Scientist: The target is a probable bacterial thiopurine S-methyltransferase: MKKIDQKYWQNRYQTNDIAWDTGKITTPIKAYIDQIEDQSIKILIPGCGNGYEYEYLIKKGFYNSFVADYAQTPIDNLKKRIPNCNANQLLISDFFELEGSYDLIIEQTFFCALNPELRVKYAQKMLSLLSPKGKIIGLLFQFPLTEAGPPFGGSKEEYLKLFSTNFNIKTIETAYNSIKPREGNELFFIFTKK

The starting minibinder is: GNPYYLSREELESFRRKIRAIIREPTPENRRKLGRPSIILSFRLDGMIRELEAEGREPTPEEAALMREIAAVAREALDAYERQ

Folding the sequences together gives this model.
């Protein structure tokens, strides 16, 4: 029994050492956040993962920030790392059932986990969650969309077609400051409400 | 089922692609290691999260597969960093 438990933790440790979990916020998102002067804006991070974006936001004084995840476990793990966080900001909810009005939504690694059949619904839900001058920023993978995903990819052209229906496209370009394993495979984007 | 599951056949296909890239070291081959590393890491993270959400430990077969996935992802990352 303990050998199986130890092997399980060893595999998880190897995942954290090798996978993209660097223990911190990814550089393109950090660089964007560092440029925001108004710390009072309401921010949402759907599909929170390890929650490093939320942790960074709180550290920088963005106290009106929220994370959402469908599963309890990611939320519990985040609470352990940030014990003084406001529990009302840690939402356990289906993304498609979320309500609210956010000035900024940060997308990383959530869109690529969704069944591609949900991509139109994702765009519509994101629009419904934005305040009148709200925006979405984030990262989208630029490699061929595969049937076998996740992660499901796409192209700049496919993303423009999908998102231009609901949003103004301010920027969608290959990220210049990706972490090394992701270089050339991420598009940094800024979409604004029409 | 587990939406992040990666079959042994799929894993071998990634291994072959990674090793082919490593055998032809050029300034541009570095970026070609990025896609397999991203995909394998994402799948492994997802498999672990699904087990945690279900409150169960992996079977011996699942654990062996997960270790193999981690090893192939490490091979790609190590090669990327050596360039």
């Amino acid at each position: 029994m303990k050998k199986i438990d130890q092997k399980y933790w060893q595999n998880r440790y190897q995942t954290n050492d090798i996978a993209w979990d660097t223990g911190k916020i990814t550089t393109p998102i950090k660089a964007y956040i560092d440029q925001i002067e108004d710390q009072s804006i309401k921010i949402l991070i759907p599909g929170c993962g390890n929650g490093y974006e939320y942790e960074y936001l709180i550290k920088k004084g963005f106290y009106n920030s929220f994370v959402a995840d469908y599963a309890q476990t990611p939320i519990d793990n985040l609470k352990k790392r940030i014990p003084n966080c406001n529990a009302n900001q840690l939402l356990i909810s289906d993304f498609f059932e979320l309500e609210g009005s956010y000035d900024l939504i940060i997308e990383q690694t959530f869109f690529c986990a969704l069944n591609p059949e949900l991509r139109v619904k994702y765009a519509q839900k994101m629009l419904s969650l934005l305040s009148p001058k709200g925006k979405i920023i984030g990262l989208l993978f630029q490699f061929p969309l595969t049937e076998a995903g996740p992660p499901f990819g796409g192209s700049k052209e496919e993303y423009l077609k999908l998102f231009s229906t609901n949003f103004n496209i301010k920027t969608i370009e290959t990220a210049y400051n990706s972490i090394k394993p992701r270089e050339g495979n991420e598009l940094f984007f800024i979409f604004t409400k029409k | 089922g587990n939406p992040y599951y990666l079959s042994r056949e799929e894993l071998e296909s990634f291994r072959r692609k990674i090793r082919a890239i490593i055998r032809e070291p050029t300034p541009e081959n570095r970026r070609k290691l990025g896609r397999p590393s991203i995909i394998l890491s994402f799948r492994l993270d997802g498999m672990i999260r699904e087990l945690e959400a279900e409150g169960r430990e992996p079977t011996p077969e699942e654990a062996a597969l997960m270790r193999e996935i981690a090893a192939v992802a490490r091979e790609a990352l190590d090669a990327y960093e050596r360039q």

Colleague: All structures and binding outcomes here are computed predictions, not measurements.

Scientist: Hypothetically, would Glu52Leu/Ala53Ile make this binder worse or better at binding?

Colleague: Far worse, by prediction. Both original residues, on the binder's second helix, graze target Thr73, and Glu52 also brushes target Asn77. The variant has no reliable placement, which such light contacts don't explain.

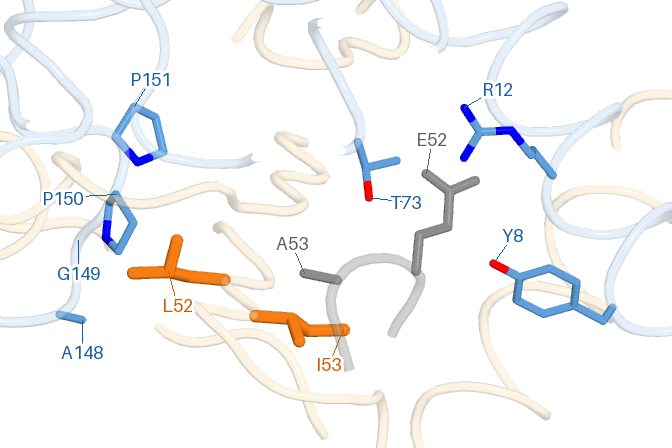
Glu52Leu/Ala53Ile overlaid on the parent's pose near target Tyr8, Arg12 and Thr73, with old side chains gray, new ones orange and target residues blue. These views use one predicted model apiece and draw its polar contacts as dashes; some don't hold up in repeat predictions, and the text doesn't count them.

Scientist: In which direction does Leu51Asp/Glu52Asn push binding?

Colleague: Steeply downward, in the model, with no dependable pose. Binder Leu51 has no steady target contact, but aspartate and asparagine both favour helices less than the residues they replace, so the second helix may suffer.

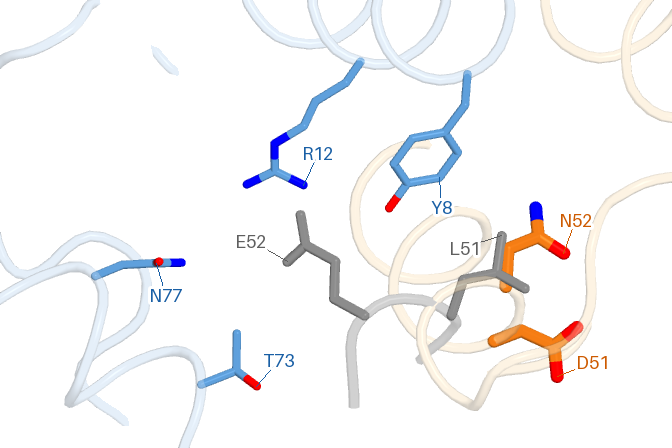
Leu51Asp/Glu52Asn overlaid on the parent's pose near target Tyr8, Arg12, Thr73 and Asn77.

Scientist: Is Arg35Gly/Glu52Tyr expected to keep, gain or lose binding?

Colleague: Likely to lose a great deal, and its placement becomes uncertain. Glycine removes the side chain resting on target Phe143 and may loosen the helix, while tyrosine adds bulk near target Thr73. Either could contribute.

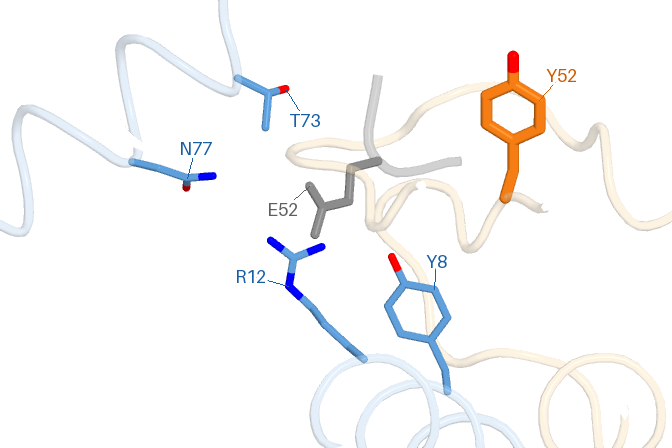
Glu52Tyr overlaid on the parent's pose near target Tyr8, Arg12, Thr73 and Asn77.

Scientist: After Ile48Val/Arg74Ala, how well does it bind?

Colleague: Probably about as well as before. Valine picks up target Arg12, where isoleucine had no steady partner, while alanine, on the third helix, gives up a faint touch on target Ile18. The starting design remains the parent.

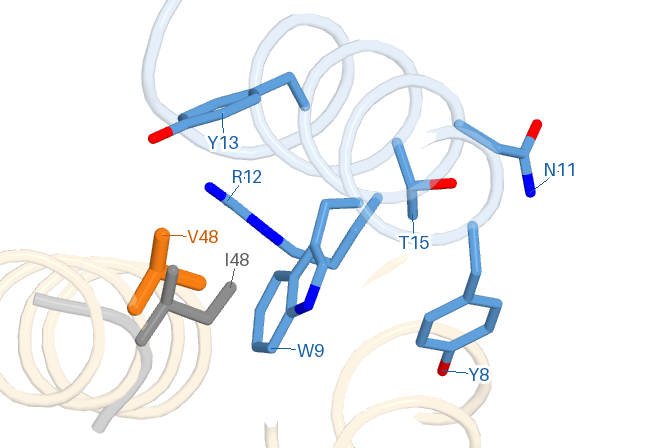
Ile48Val with target Trp9, Arg12 and Tyr13.

Scientist: Can you tell me whether Phe42Gly/Glu52Val improves or worsens binding?

Colleague: It is predicted to worsen it greatly, leaving no trustworthy pose. Binder Phe42 nestles among target Trp20, Thr109, Cys112, Ala113, Pro150 and Pro151. Glycine would leave that largely nonpolar pocket empty, a plausible cause, though the valine comes with it.

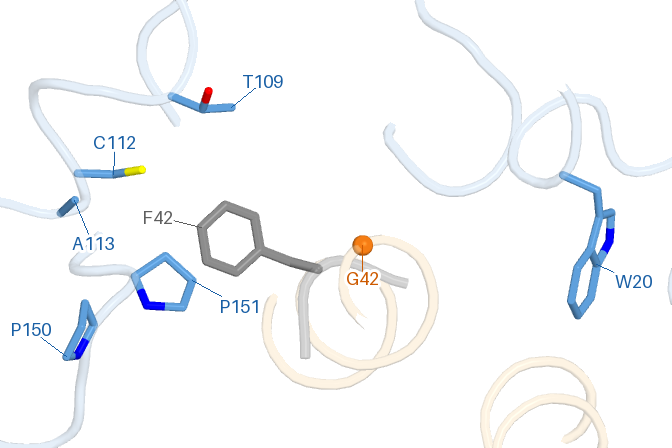
Phe42Gly with target Trp20, Thr109, Cys112, Ala113, Pro150 and Pro151.

Scientist: Characterise the effect of Arg35Gln/Ser37His.

Colleague: Favourable: predicted binding improves, and this becomes the parent. Glutamine keeps arginine's contact with target Phe143. Where serine hardly reached target Pro181, histidine lies against it and target Ile18, and hydrogen-bonds to the Ile18 backbone. A longer, polar ring seems to suit that gap, though neither change appears alone.

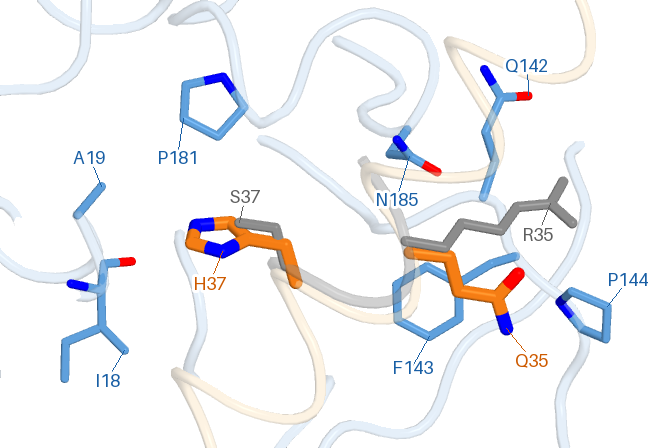
Arg35Gln/Ser37His with target Ile18, Phe143, Pro181 and Asn185.

Scientist: Would Leu11Val/Asp45Glu make binding worse or better?

Colleague: Better, by prediction, so both changes carry into the new parent. Binder position 11, on the first helix, has no steady target contact either way. Aspartate only rested against target Trp20; glutamate, one carbon longer, also hydrogen-bonds to it, which may explain the gain. Elsewhere, binder Arg30 gains a salt bridge to target Glu183, binder Arg31 meets target Gly184, and binder Gln35 hydrogen-bonds to target Asn185.

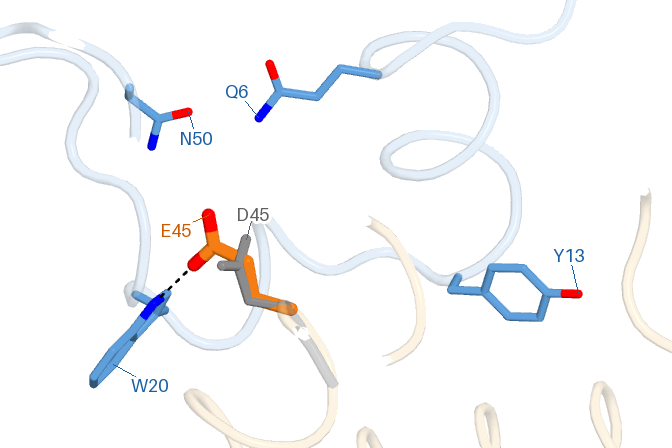
Asp45Glu with target Gln6, Tyr13, Trp20 and Asn50.

Scientist: Which way does Gln35Asp/Arg43Phe push binding?

Colleague: Sharply downward, in the model, with no credible pose. Binder Arg43 hydrogen-bonds to the backbone of target Ala148 and Pro150, which phenylalanine's side chain cannot do. The shorter, charged aspartate may also serve target Phe143 and Asn185 less well than glutamine.

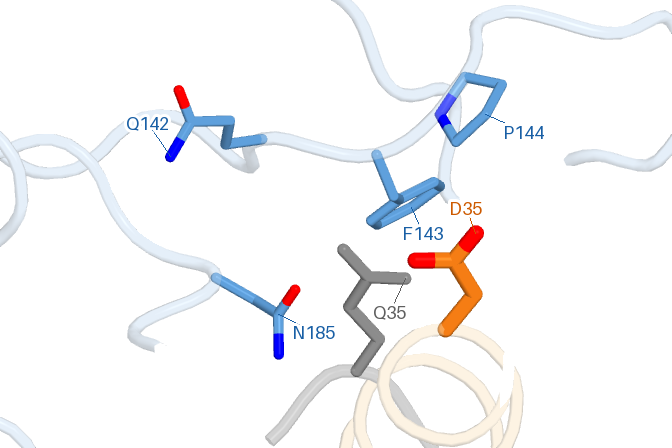
Gln35Asp with target Gln142, Phe143, Pro144 and Asn185.

Scientist: Should Arg23Ala/Glu52Leu keep, gain or lose binding?

Colleague: It is likely to lose binding. Leucine trades target Thr73 for target Asp5, Gln6 and Trp9, and binder Glu45 gains hydrogen bonds to target Gln6 and Gln10. However, binder Arg30 and Arg31 let go of the target's Glu183–Asn185 loop. Binder position 23 has no steady contact before or after, so any effect there is presumably indirect.

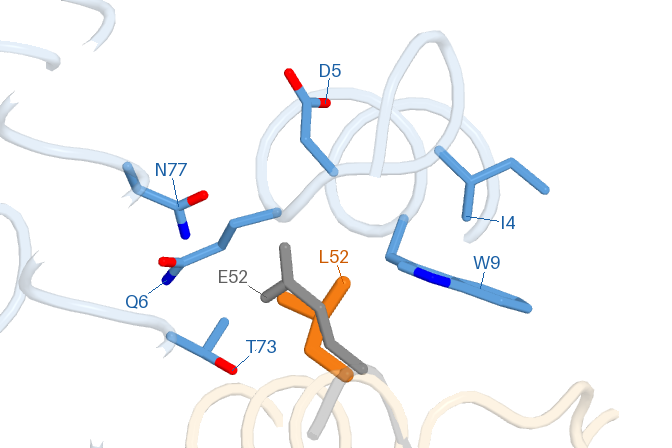
Glu52Leu with target Asp5, Gln6, Trp9 and Thr73.

Scientist: How well does it bind after Glu52Leu/Glu61Asp?

Colleague: Probably about as well as the parent, which stays. Leucine again reaches target Asp5, Gln6 and Trp9, now keeping Thr73, while binder Arg49 loses target Gly49 and Asn50. Binder position 61 stays out of contact. So this parent can tolerate leucine at 52, which casts suspicion on Arg23Ala in the previous variant without proving it responsible.

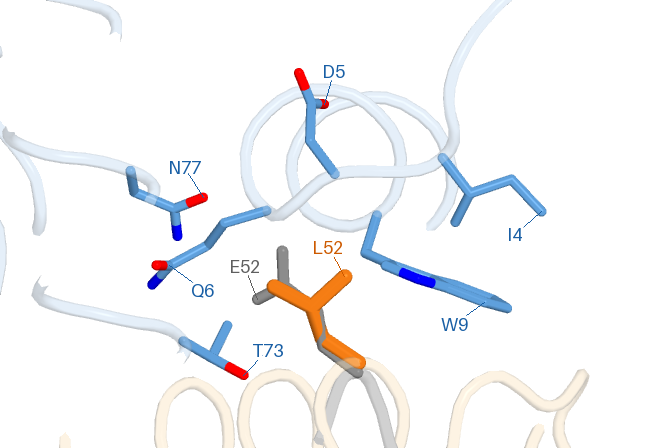
Glu52Leu with target Asp5, Gln6, Trp9 and Thr73.

Scientist: Does His37Phe/Arg74Met improve or worsen binding?

Colleague: It worsens predicted binding. Phenylalanine keeps target Pro181 and meets target Trp20, but lacks histidine's hydrogen bond to the target's Ile18 backbone. Methionine exchanges a salt bridge with target Asp17 for contact with target Ile18 and Ala19. The pose shifts, and binder Ile38 and Phe42 leave target Trp20. Those polar links may have helped hold the binder in register.

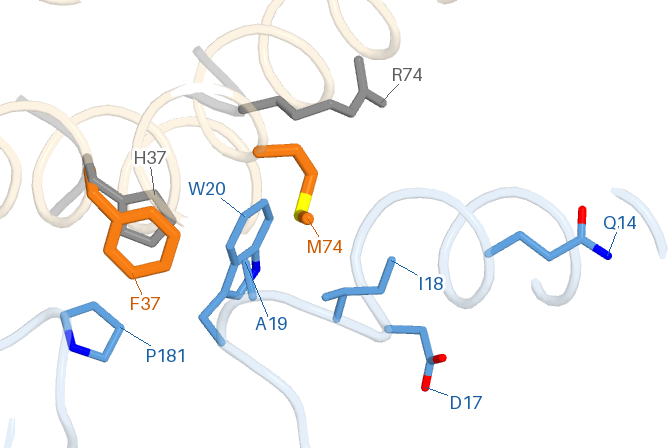
His37Phe/Arg74Met with target Asp17, Ile18, Ala19, Trp20 and Pro181.

Scientist: What is the effect of Glu45Trp/Ile48Arg?

Colleague: Very unfavourable: modelled binding suffers badly. Tryptophan touches target Trp20 and Gly49 but loses the hydrogen bond to Trp20. Isoleucine lies against target Trp9 in this parent, whereas arginine finds no steady partner. Binder Arg30 and Arg31 also release their target loop, and new contacts with target Ile18 and Asp69 apparently don't compensate.

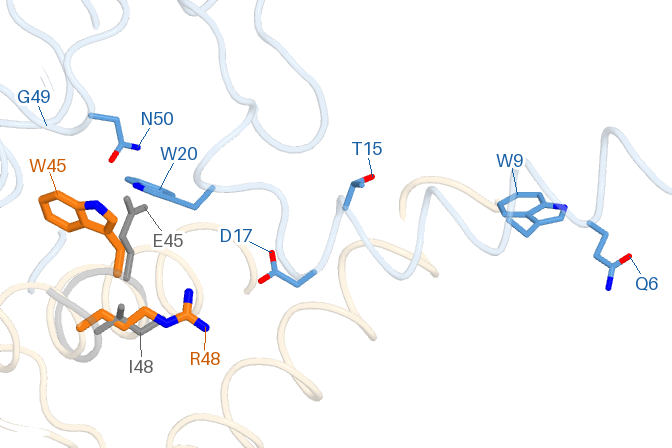
Glu45Trp/Ile48Arg with target Trp9, Trp20 and Gly49.

Scientist: Would Pro58Met/Ala63Glu make it a worse or better binder?

Colleague: Neither, by prediction, so the parent stands. Methionine, in a binder loop, drops proline's contact with target Trp9, and binder position 63 has no steady contact either way. Binder Arg43 and Glu57 gain target Pro151 and Lys3 respectively, while binder Glu45 nears the like-charged target Asp21. These small shifts may cancel.

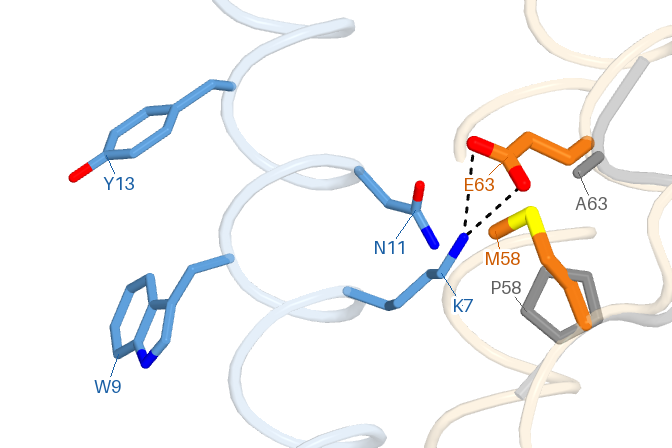
Pro58Met/Ala63Glu with target Lys7, Trp9, Asn11 and Tyr13.

Scientist: In which direction does Leu44Phe/Glu45Leu move binding?

Colleague: Far downward, in the model. Phenylalanine meets target Tyr13 instead of Thr15. Leucine at 45 still touches target Trp20 but cannot hydrogen-bond to it, and binder Arg30 and Arg31 again lose their loop. As with tryptophan there, nonpolar contact seems a poor substitute for glutamate's bond, though both variants carry a second change.

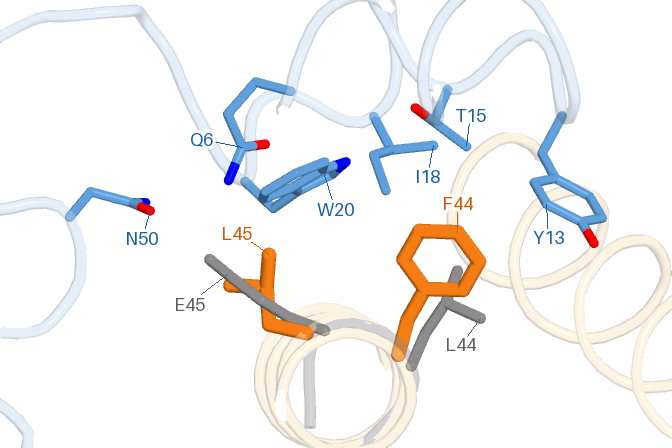
Leu44Phe/Glu45Leu with target Tyr13, Thr15 and Trp20.

Scientist: Is Arg43Trp/Leu44Gln expected to keep, gain or lose binding?

Colleague: Likely to lose it heavily, with no convincing pose. The variant replaces the arginine bonded to the backbone of target Ala148 and Pro150, and the leucine against target Thr15. Both aromatic replacements at 43 accompany large losses, suggesting that this backbone prefers a long, flexible hydrogen-bond donor.

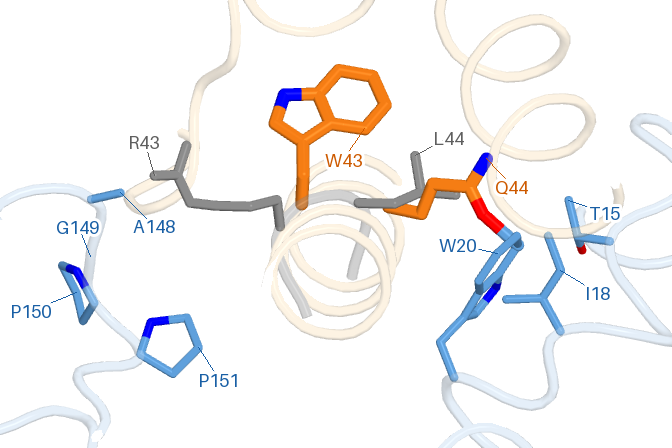
Arg43Trp/Leu44Gln with target Thr15, Ala148 and Pro150.

Scientist: After Ile39Leu/Leu77Phe, how well does it bind?

Colleague: Probably far less well. Leucine at 39 retains target Phe143 and Pro151. Phenylalanine, on the third helix, keeps target Pro181 but swaps target Ile18 for Ala19. Binder Arg30 and Arg31 lose their loop contacts too. Altered shape may disturb the fit, but the local contacts hardly explain so large a drop.

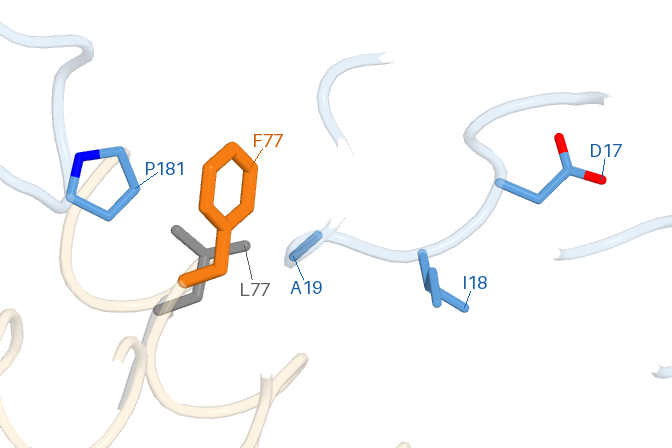
Leu77Phe with target Asp17, Ile18, Ala19 and Pro181.

Scientist: Which design comes out best overall?

Colleague: The one carrying Leu11Val/Arg35Gln/Ser37His/Asp45Glu, with far better predicted binding than the start and a confidently modelled interface: GNPYYLSREEVESFRRKIRAIIREPTPENRRKLGQPHIILSFRLEGMIRELEAEGREPTPEEAALMREIAAVAREALDAYERQ

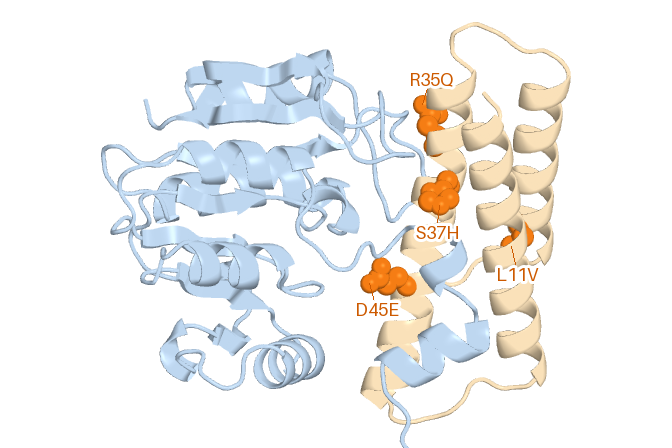
The final complex, with the target pale blue, the binder pale orange and side chains that differ from the start as orange spheres.

Scientist: What does this target want from a binder?

Colleague: The predictions favour a nonpolar core on the second helix: binder Phe42 in the pocket by target Trp20, Pro150 and Pro151, with binder Ile38 and Ile39 against target Phe143. On the third helix, binder Leu77 and Tyr80 cover target Pro181.

Around that core they favour polar side chains with enough reach: binder His37 to the target's Ile18 backbone, Glu45 to target Trp20, and Arg43 to the backbone of target Ala148 and Pro150. Binder Arg30, Arg31 and Gln35 hold the target's Glu183–Asn185 loop, and Arg74 pairs with target Asp17.

They disfavour glycine at binder positions 35 and 42, aromatic or nonpolar replacements at 37, 43 and 45, and changes that release that loop. Binder positions 58, 61 and 63 look more tolerant. Since every variant pairs two changes, each single-position preference remains an inference.